The starting design is a 70-residue minibinder with three helices, modelled against an iron complex transport system substrate-binding protein from Alphaproteobacteria. All structures and binding effects here come from computer models and their scoring, not from measurement.

Target sequence: MPLLRTVSVLFSLALVLNWDPAIAEEAPQRVVSVNLCTDQLAMLLAKPGQLISVSHLAADETISLMSADANRLMLNHGLAEEIFRMDPDLVVAGKYTDRATINLLKRLGKPVEEFDPATSFEDIAANTKRMGTLLGNGDAAERLIAQMRVEVSKLSLEYQQNRPVLGSFGTNSYTSGAGTLENDIVGKAGFRHLGDEIGIAGTTRLPLEALVLANPDYVMIWDRHSTNPSRSAAVLTHPALDARFGEDRKISADSRYWICGTPLTAGAIQRLQDAVRGKPAG

Starting design: SESEDYEEEIMFQQKVAPQVKAVKDPENRKKAEEKAYELVEEFRKNKGKEDASDLFRELMDKFIDFIKKL

The two are predicted to dock like this:
């Protein structure tokens, strides 16, 4: 009788108060994220004190939606020795995080969970749910997913008419089509996506003359991360591009919403719709 | 050159990953993923020896050709 009560009291005084079996056995206590996209998912879902470090990219206000939150955390550079010294009990990373770093952390006995990039809002929901499960905060994940789905549904219903054609065009003449996050955002925003309609799957090159001949109603120009005057960027300043697509047909996008798939990506839909509302139709 | 060293992981996630995920057959997708990691490794080895954008373009062209043959 006193022993059972003593065990319960001891759990509650020292071990149970500091050592809740459900929390200590199921949830990591020292999480490190090393990828811009997992950084943002983890910041959205981590409990107080659980996430100890995010990559320095999360603090870059030009590519991260959560730079203010990131600056309240220890920033890392994704180096294996650096991360090992933080003594994480979970590392979250992207599939394209440096393989040498990931392999070394695993060899040193650190658990590493790798995330595929999201290419749709369904992938965003799946990655959000997975992060919530990993962090022991599944209820918060389900709330974020539900809020995102309501926002996406609302914005999609508000913009149902006309369905103009929107194409993207980036350095080296890259464009995207079916199975990309861009394709899903563009479709949900009420546009027809050029790359999808011309049979492009994934990301591939579309010659500038083909873009001009296709003549989409709007074009998004993707020239991020390239300030070096290279031949790969020269196509973005080609006179034929400006001759076909004047300022009223070019869409400027906030790359912070498009780089990573998170529940915050729903904001890209409204921003795209608002950008077109300020312009004449096609 | 710091502008050429923009976050390579972001570039791979945006340009390489969709090509892998577009492969419907699970066995072929796994092959595509392995080939994508080879592309990433080759890019990291050689980016200092030539223009990074041109190097990436050349590697992506070969990768897309590989994907088409699956």
């Amino acid at each position: 009788m006193p022993l059972l009560r003593t065990v319960s009291v001891l759990f509650s005084l020292a071990l149970v108060l500091n050592w809740d079996p459900a929390i200590a056995e199921e949830a990591p206590q020292r999480v490190v994220s090393v990828n811009l996209c997992t950084d943002q998912l983890a910041m959205l879902l981590a409990k107080p004190g659980q996430l100890i470090s995010v990559s320095h990219l999360a603090a870059d206000e030009t590519i991260s939606l959560m730079s203010a939150d990131a600056n309240r955390l220890m920033l890392n550079h994704g180096l294996a020795e650096e991360i090992f010294r933080m003594d994480p009990d979970l590392v979250v990373a992207g599939k394209y995080t440096d393989r040498a770093t990931i392999n070394l952390l695993k060899r040193l006995g650190k658990p590493v969970e790798e995330f595929d990039p999201a290419t749709s809002f369904e992938d965003i929901a799946a990655n959000t749910k997975r992060m919530g499960t990993l962090l022991g905060n599944g209820d918060a994940a389900e709330r974020l997913i539900a809020q995102m789905r309501v926002e996406v549904s609302k914005l999609s219903l508000e913009y149902q008419q006309n369905r103009p054609v929107l194409g993207s065009f980036g350095t080296n003449s890259y464009t995207s089509g079916a199975g990309t996050l861009e394709n899903d955002i563009v479709g949900k925003a009420g546009f027809r996506h050029l790359g999808d309609e011309i049979g492009i799957a994934g990301t591939t090159r579309l010659p500038l003359e083909a873009l001009v001949l296709a003549n989409p109603d709007y074009v998004m120009i993707w020239d991020r991360h390239s300030t070096n005057p290279s031949r790969s960027a020269a196509v973005l300043t080609h006179p034929a591009l400006d001759a076909r697509f004047g300022e009223d047909r070019k869409i400027s996008a906030d790359s912070r919403y498009w780089i990573c798939g998170t529940p915050l990506t729903a904001g890209a839909i409204q921003r795209l719709q608002d950008a077109v509302r300020g312009k004449p139709a096609g | 050159s710091e502008s050429e060293d923009y976050e390579e992981e972001i570039m791979f996630q945006q340009k390489v990953a969709p090509q892998v995920k577009a492969v419907k057959d699970p066995e072929n997708r796994k092959k595509a993923e392995e080939k994508a990691y080879e592309l990433v490794e080759e890019f990291r080895k050689n980016k200092g020896k030539e223009d990074a954008s041109d190097l990436f373009r050349e590697l992506m062209d070969k990768f897309i050709d590989f994907i088409k043959k699956l």

The binder's first helix runs along the target from L36 and I259, past Y96 and P117, to T203. Its second helix faces the target's K95 to R99 stretch, and its third lies against N172, Y174 and R205. Each trial makes one swap in the reference, meaning the best design so far, which is initially the starting design.

Trial 1. What happens on swapping Q to I at position 19, in the first helix?

Result: The variant scores far below the reference and is dropped. Binder Q19 hydrogen bonds to the backbone of target T203, which isoleucine's hydrocarbon side chain cannot do. That loss may contribute, but the variant cannot be placed reliably on the target, so its contacts are unknown.

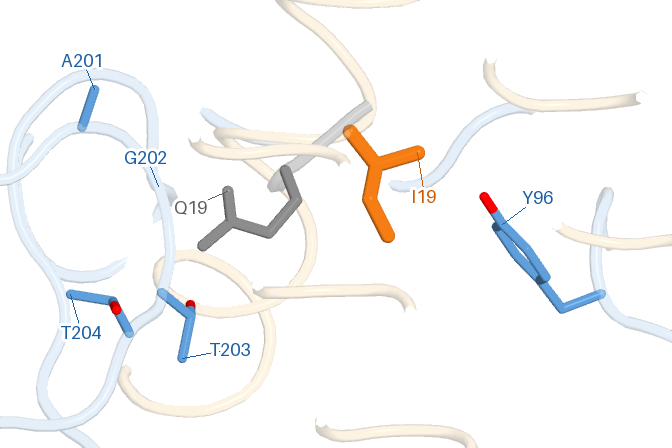
Q to I at position 19, overlaid on the earlier pose near target G202 and T203, with the old side chain gray, the new one orange and target residues blue. Dashes in these pictures mark polar contacts in a single prediction; only those that persist from model to model count as bonds in the text.

Trial 2. How does I to L at position 10, also in the first helix, compare?

Result: It ranks about level with the reference, which stays. Both side chains rest against target L36 and I259. They are equally large and similarly hydrophobic, and this patch seems indifferent to where they branch.

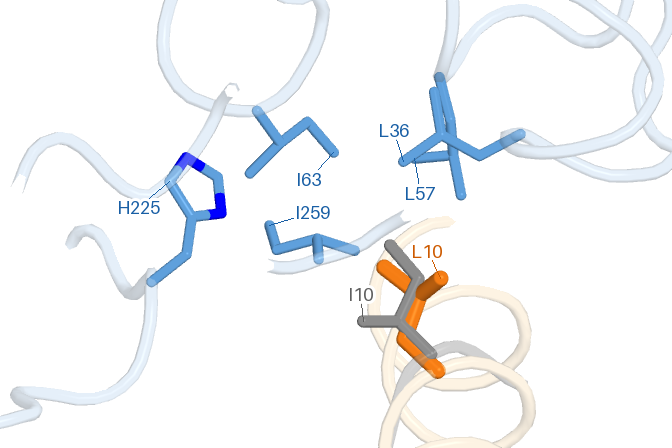
I to L at position 10, with target L36, L57 and I259.

Trial 3. What does R to S at position 57, in the third helix, do?

Result: The swap is predicted to boost binding, and the variant becomes the reference. Serine keeps arginine's contact with target N172, and its backbone now hydrogen bonds to target Y174. A short, neutral side chain may let the helix settle more comfortably near the target's positively charged R205. Elsewhere, binder D51 gains a salt bridge to target R224 while binder E9 loses its hydrogen bonds to target T97, so the benefit may not be purely local.

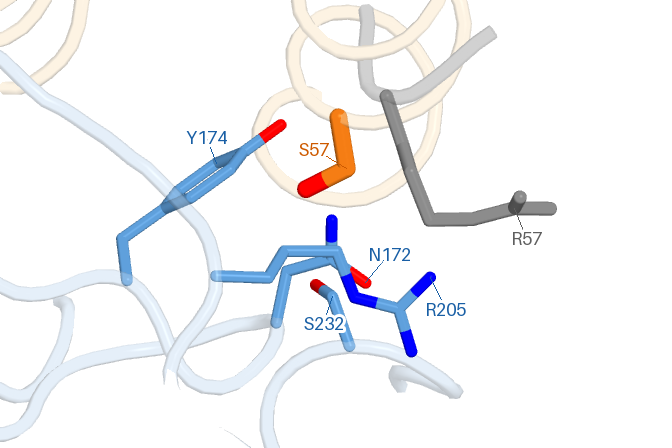
R to S at position 57, with target N172, Y174 and R205.

Trial 4. With S57 in place, what follows from Y to H at position 6, early in the first helix?

Result: This variant scores above the reference and replaces it. Tyrosine lies against target I63, H225 and I259 and hydrogen bonds to S255, whereas histidine sits against target H56 and L57. Binder E7 takes over the contacts with S255 and I259, and binder S3 gains a hydrogen bond to target D60, although the D51 salt bridge goes. The smaller ring plausibly finds a niche of its own and makes room for its neighbor.

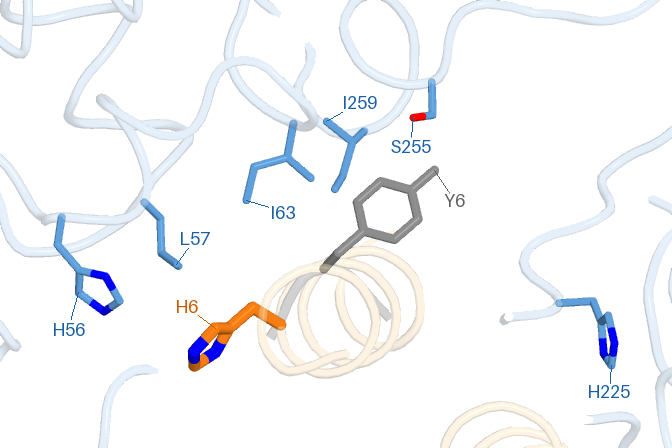
Y to H at position 6, with target H56, L57, I63 and S255.

Trial 5. The reference now carries H6 and S57. How does M to V at position 11 fare?

Result: Predicted binding is essentially unchanged, and M11 stays. Methionine reaches target I259, while the shorter valine only grazes it and R224. New contacts from binder E4, E7 and I10 may offset the looser fit.

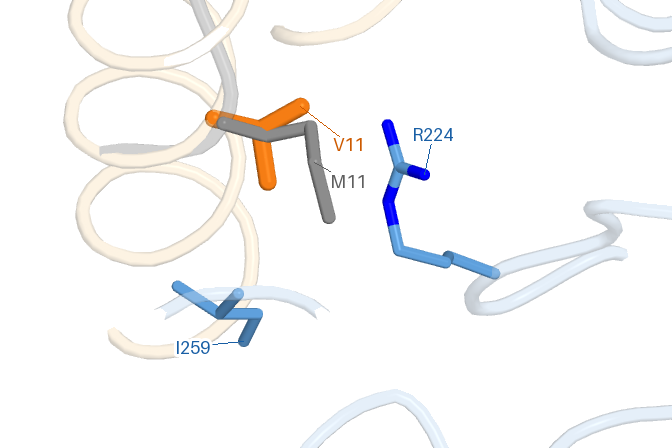
M to V at position 11, with target R224 and I259.

Trial 6. What is the effect of S to A at position 53, in the third helix?

Result: The two designs score alike, so serine remains. In the reference, S53 bonds to target S232 through its backbone. Alanine touches target T171 instead, and binder S57 picks up a hydrogen bond to S232. The hydroxyl at position 53 appears dispensable.

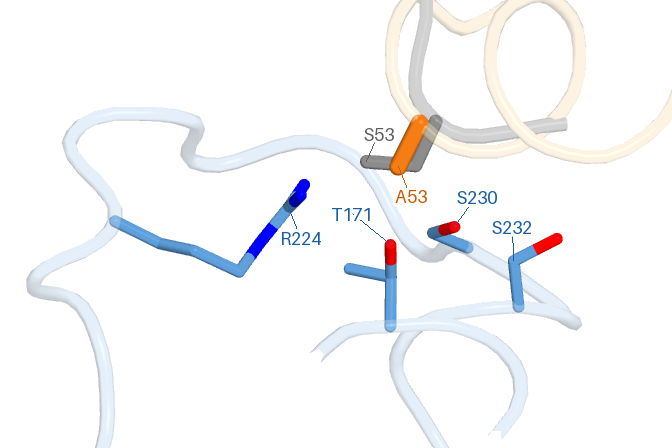
S to A at position 53, with target T171 and S232.

Trial 7. What comes of E to L at position 33, in the second helix?

Result: Little change in affinity is expected, and the reference holds. Glutamate forms a salt bridge with target K95, while leucine leans on target Y96. Hydrophobic contact with the ring may roughly repay the lost charge pair.

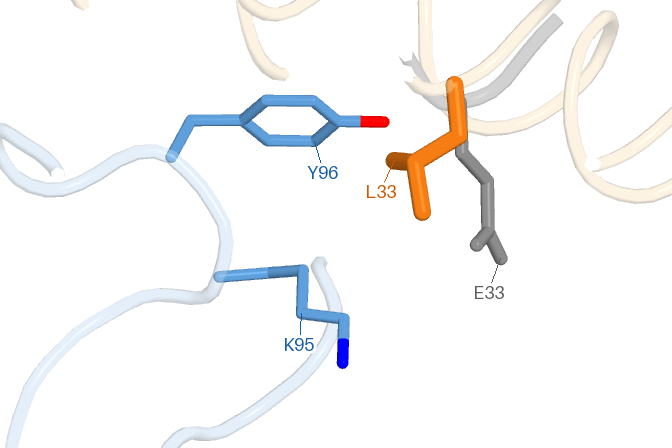
E to L at position 33, with target K95 and Y96.

Trial 8. Where does Q to M at position 13, midway along the first helix, rank?

Result: It ranks alongside the reference and is not kept. Glutamine and methionine have similar reach, and both lie against target Y96. Covering the ring seems to matter more here than having a polar tip.

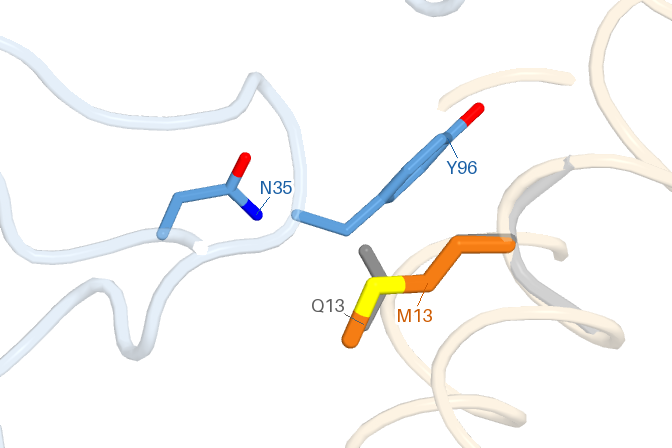
Q to M at position 13, with target N35 and Y96.

Trial 9. How does the design respond to K to Q at position 15?

Result: It scores about the same, leaving K15 in place. Lysine hydrogen bonds to target S176 and touches T203. Glutamine keeps the T203 contact and moves its hydrogen bond there too, suggesting that a long polar side chain serves with or without a charge.

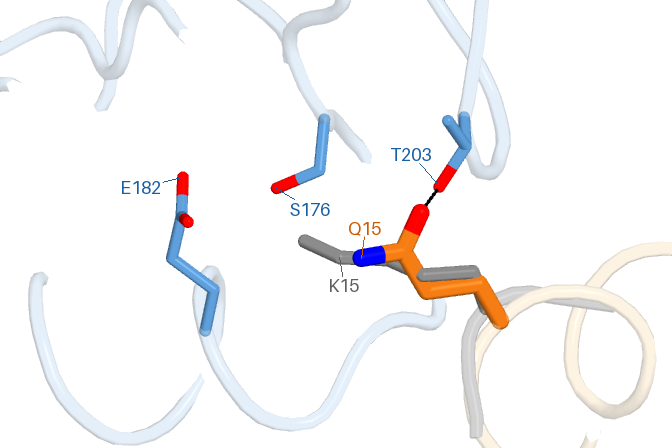
K to Q at position 15, with target S176 and T203.

Trial 10. What about E to D at position 4, near the binder's N terminus?

Result: The ranking hardly moves, and the reference is retained. Glutamate just brushes target H225 and S226, whereas aspartate contacts target R224 and forms a salt bridge with it. Binder E8 already pairs with that arginine, which may be why another acid adds so little.

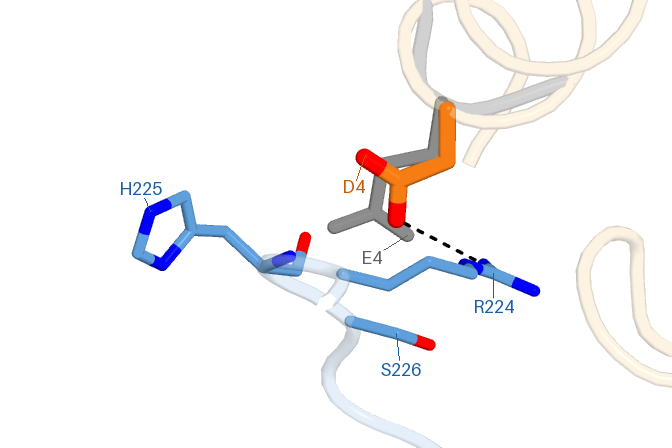
E to D at position 4, with target R224, H225 and S226.

Trial 11. What happens with I to W at position 10?

Result: The swap is predicted neither to boost nor to diminish binding appreciably, so I10 stays. The large ring keeps target L36 and I259 and extends to N35, C37 and L57. However, binder E7 and M11 lose touch with I259, so tryptophan may gain surface at its neighbors' expense.

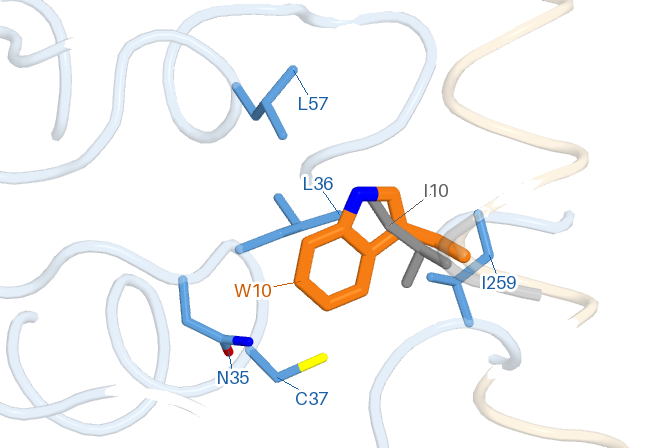
I to W at position 10, with target N35, L36, C37, L57 and I259.

Trial 12. How does E to D at position 41, in the second helix, score?

Result: It scores on a par with the reference and is set aside. Either acid sits near target D98, so shortening the side chain leaves the same pairing of like charges.

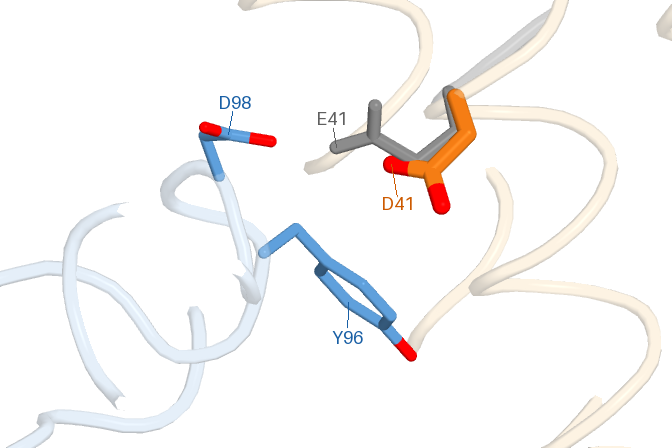
E to D at position 41, with target Y96 and D98.

Trial 13. And what does E to A at position 41 do?

Result: This swap is expected to reduce affinity, and E41 is kept. Alanine makes no consistent contact with the target. Removing an acid from beside target D98 would ordinarily relieve repulsion, so the local contacts do not explain the drop. Farther away, binder E8 loses its salt bridge to target R224 and binder D51 gains one, which hints at a shifted pose.

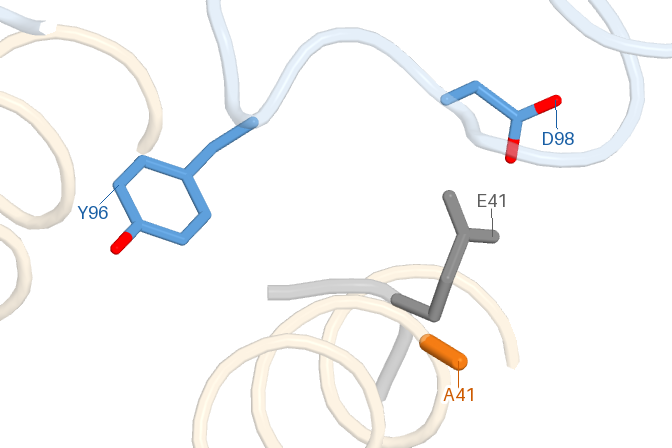
E to A at position 41, with target Y96 and D98.

Trial 14. How does I to V at position 10 compare?

Result: It ranks about the same, and the reference stands. Though smaller, valine still reaches target L36 and I259. As with leucine and tryptophan, keeping that hydrophobic contact seems to suffice.

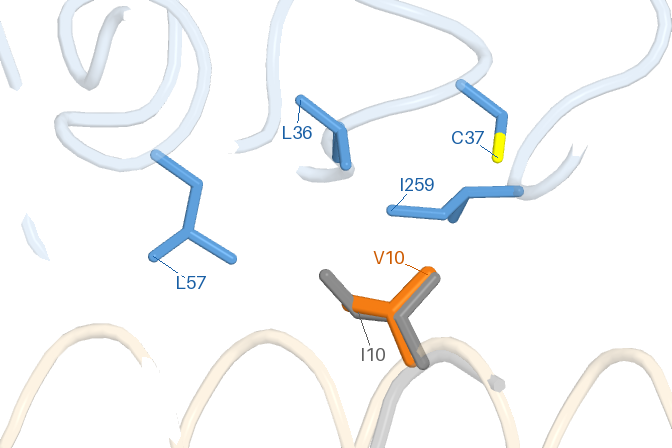
I to V at position 10, with target L36 and I259.

The best design overall carries R to S at position 57 and Y to H at position 6. It scores far above the starting design, and its interface is modelled with confidence.

Final design: SESEDHEEEIMFQQKVAPQVKAVKDPENRKKAEEKAYELVEEFRKNKGKEDASDLFSELMDKFIDFIKKL

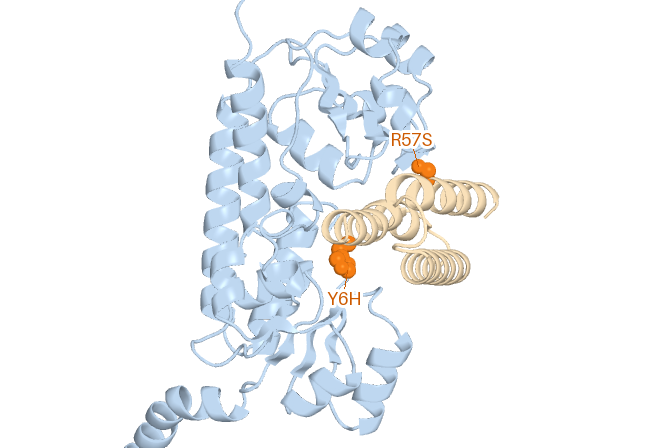
The whole final complex, with the target pale blue, the binder pale orange and the changed side chains, H6 and S57, as orange spheres.

For this target, the predictions favor histidine over tyrosine at binder position 6, against target H56 and L57, and serine over arginine at position 57, beside target N172 and Y174. At position 10, over target L36 and I259, hydrophobic side chains from valine to tryptophan do about equally well. Positions 13 and 33 accept polar or hydrophobic residues, position 15 suits a long polar one, and position 53 takes either serine or alanine.

The modelled interface also rests on positions that no trial tests. Binder V16, Y37 and V40 cover target Y96, and F56 and M60 cover target Y174, offering nonpolar surface to both rings. Binder K21, D54 and D61 supply complementary charges to target D123, R231 and R205, respectively.

The predictions argue against isoleucine in place of glutamine at position 19, and against alanine at position 41, where either acid ranks better despite the nearby target D98. They also give no reason to add bulk at position 10 or a salt bridge at position 4 simply to make more contact.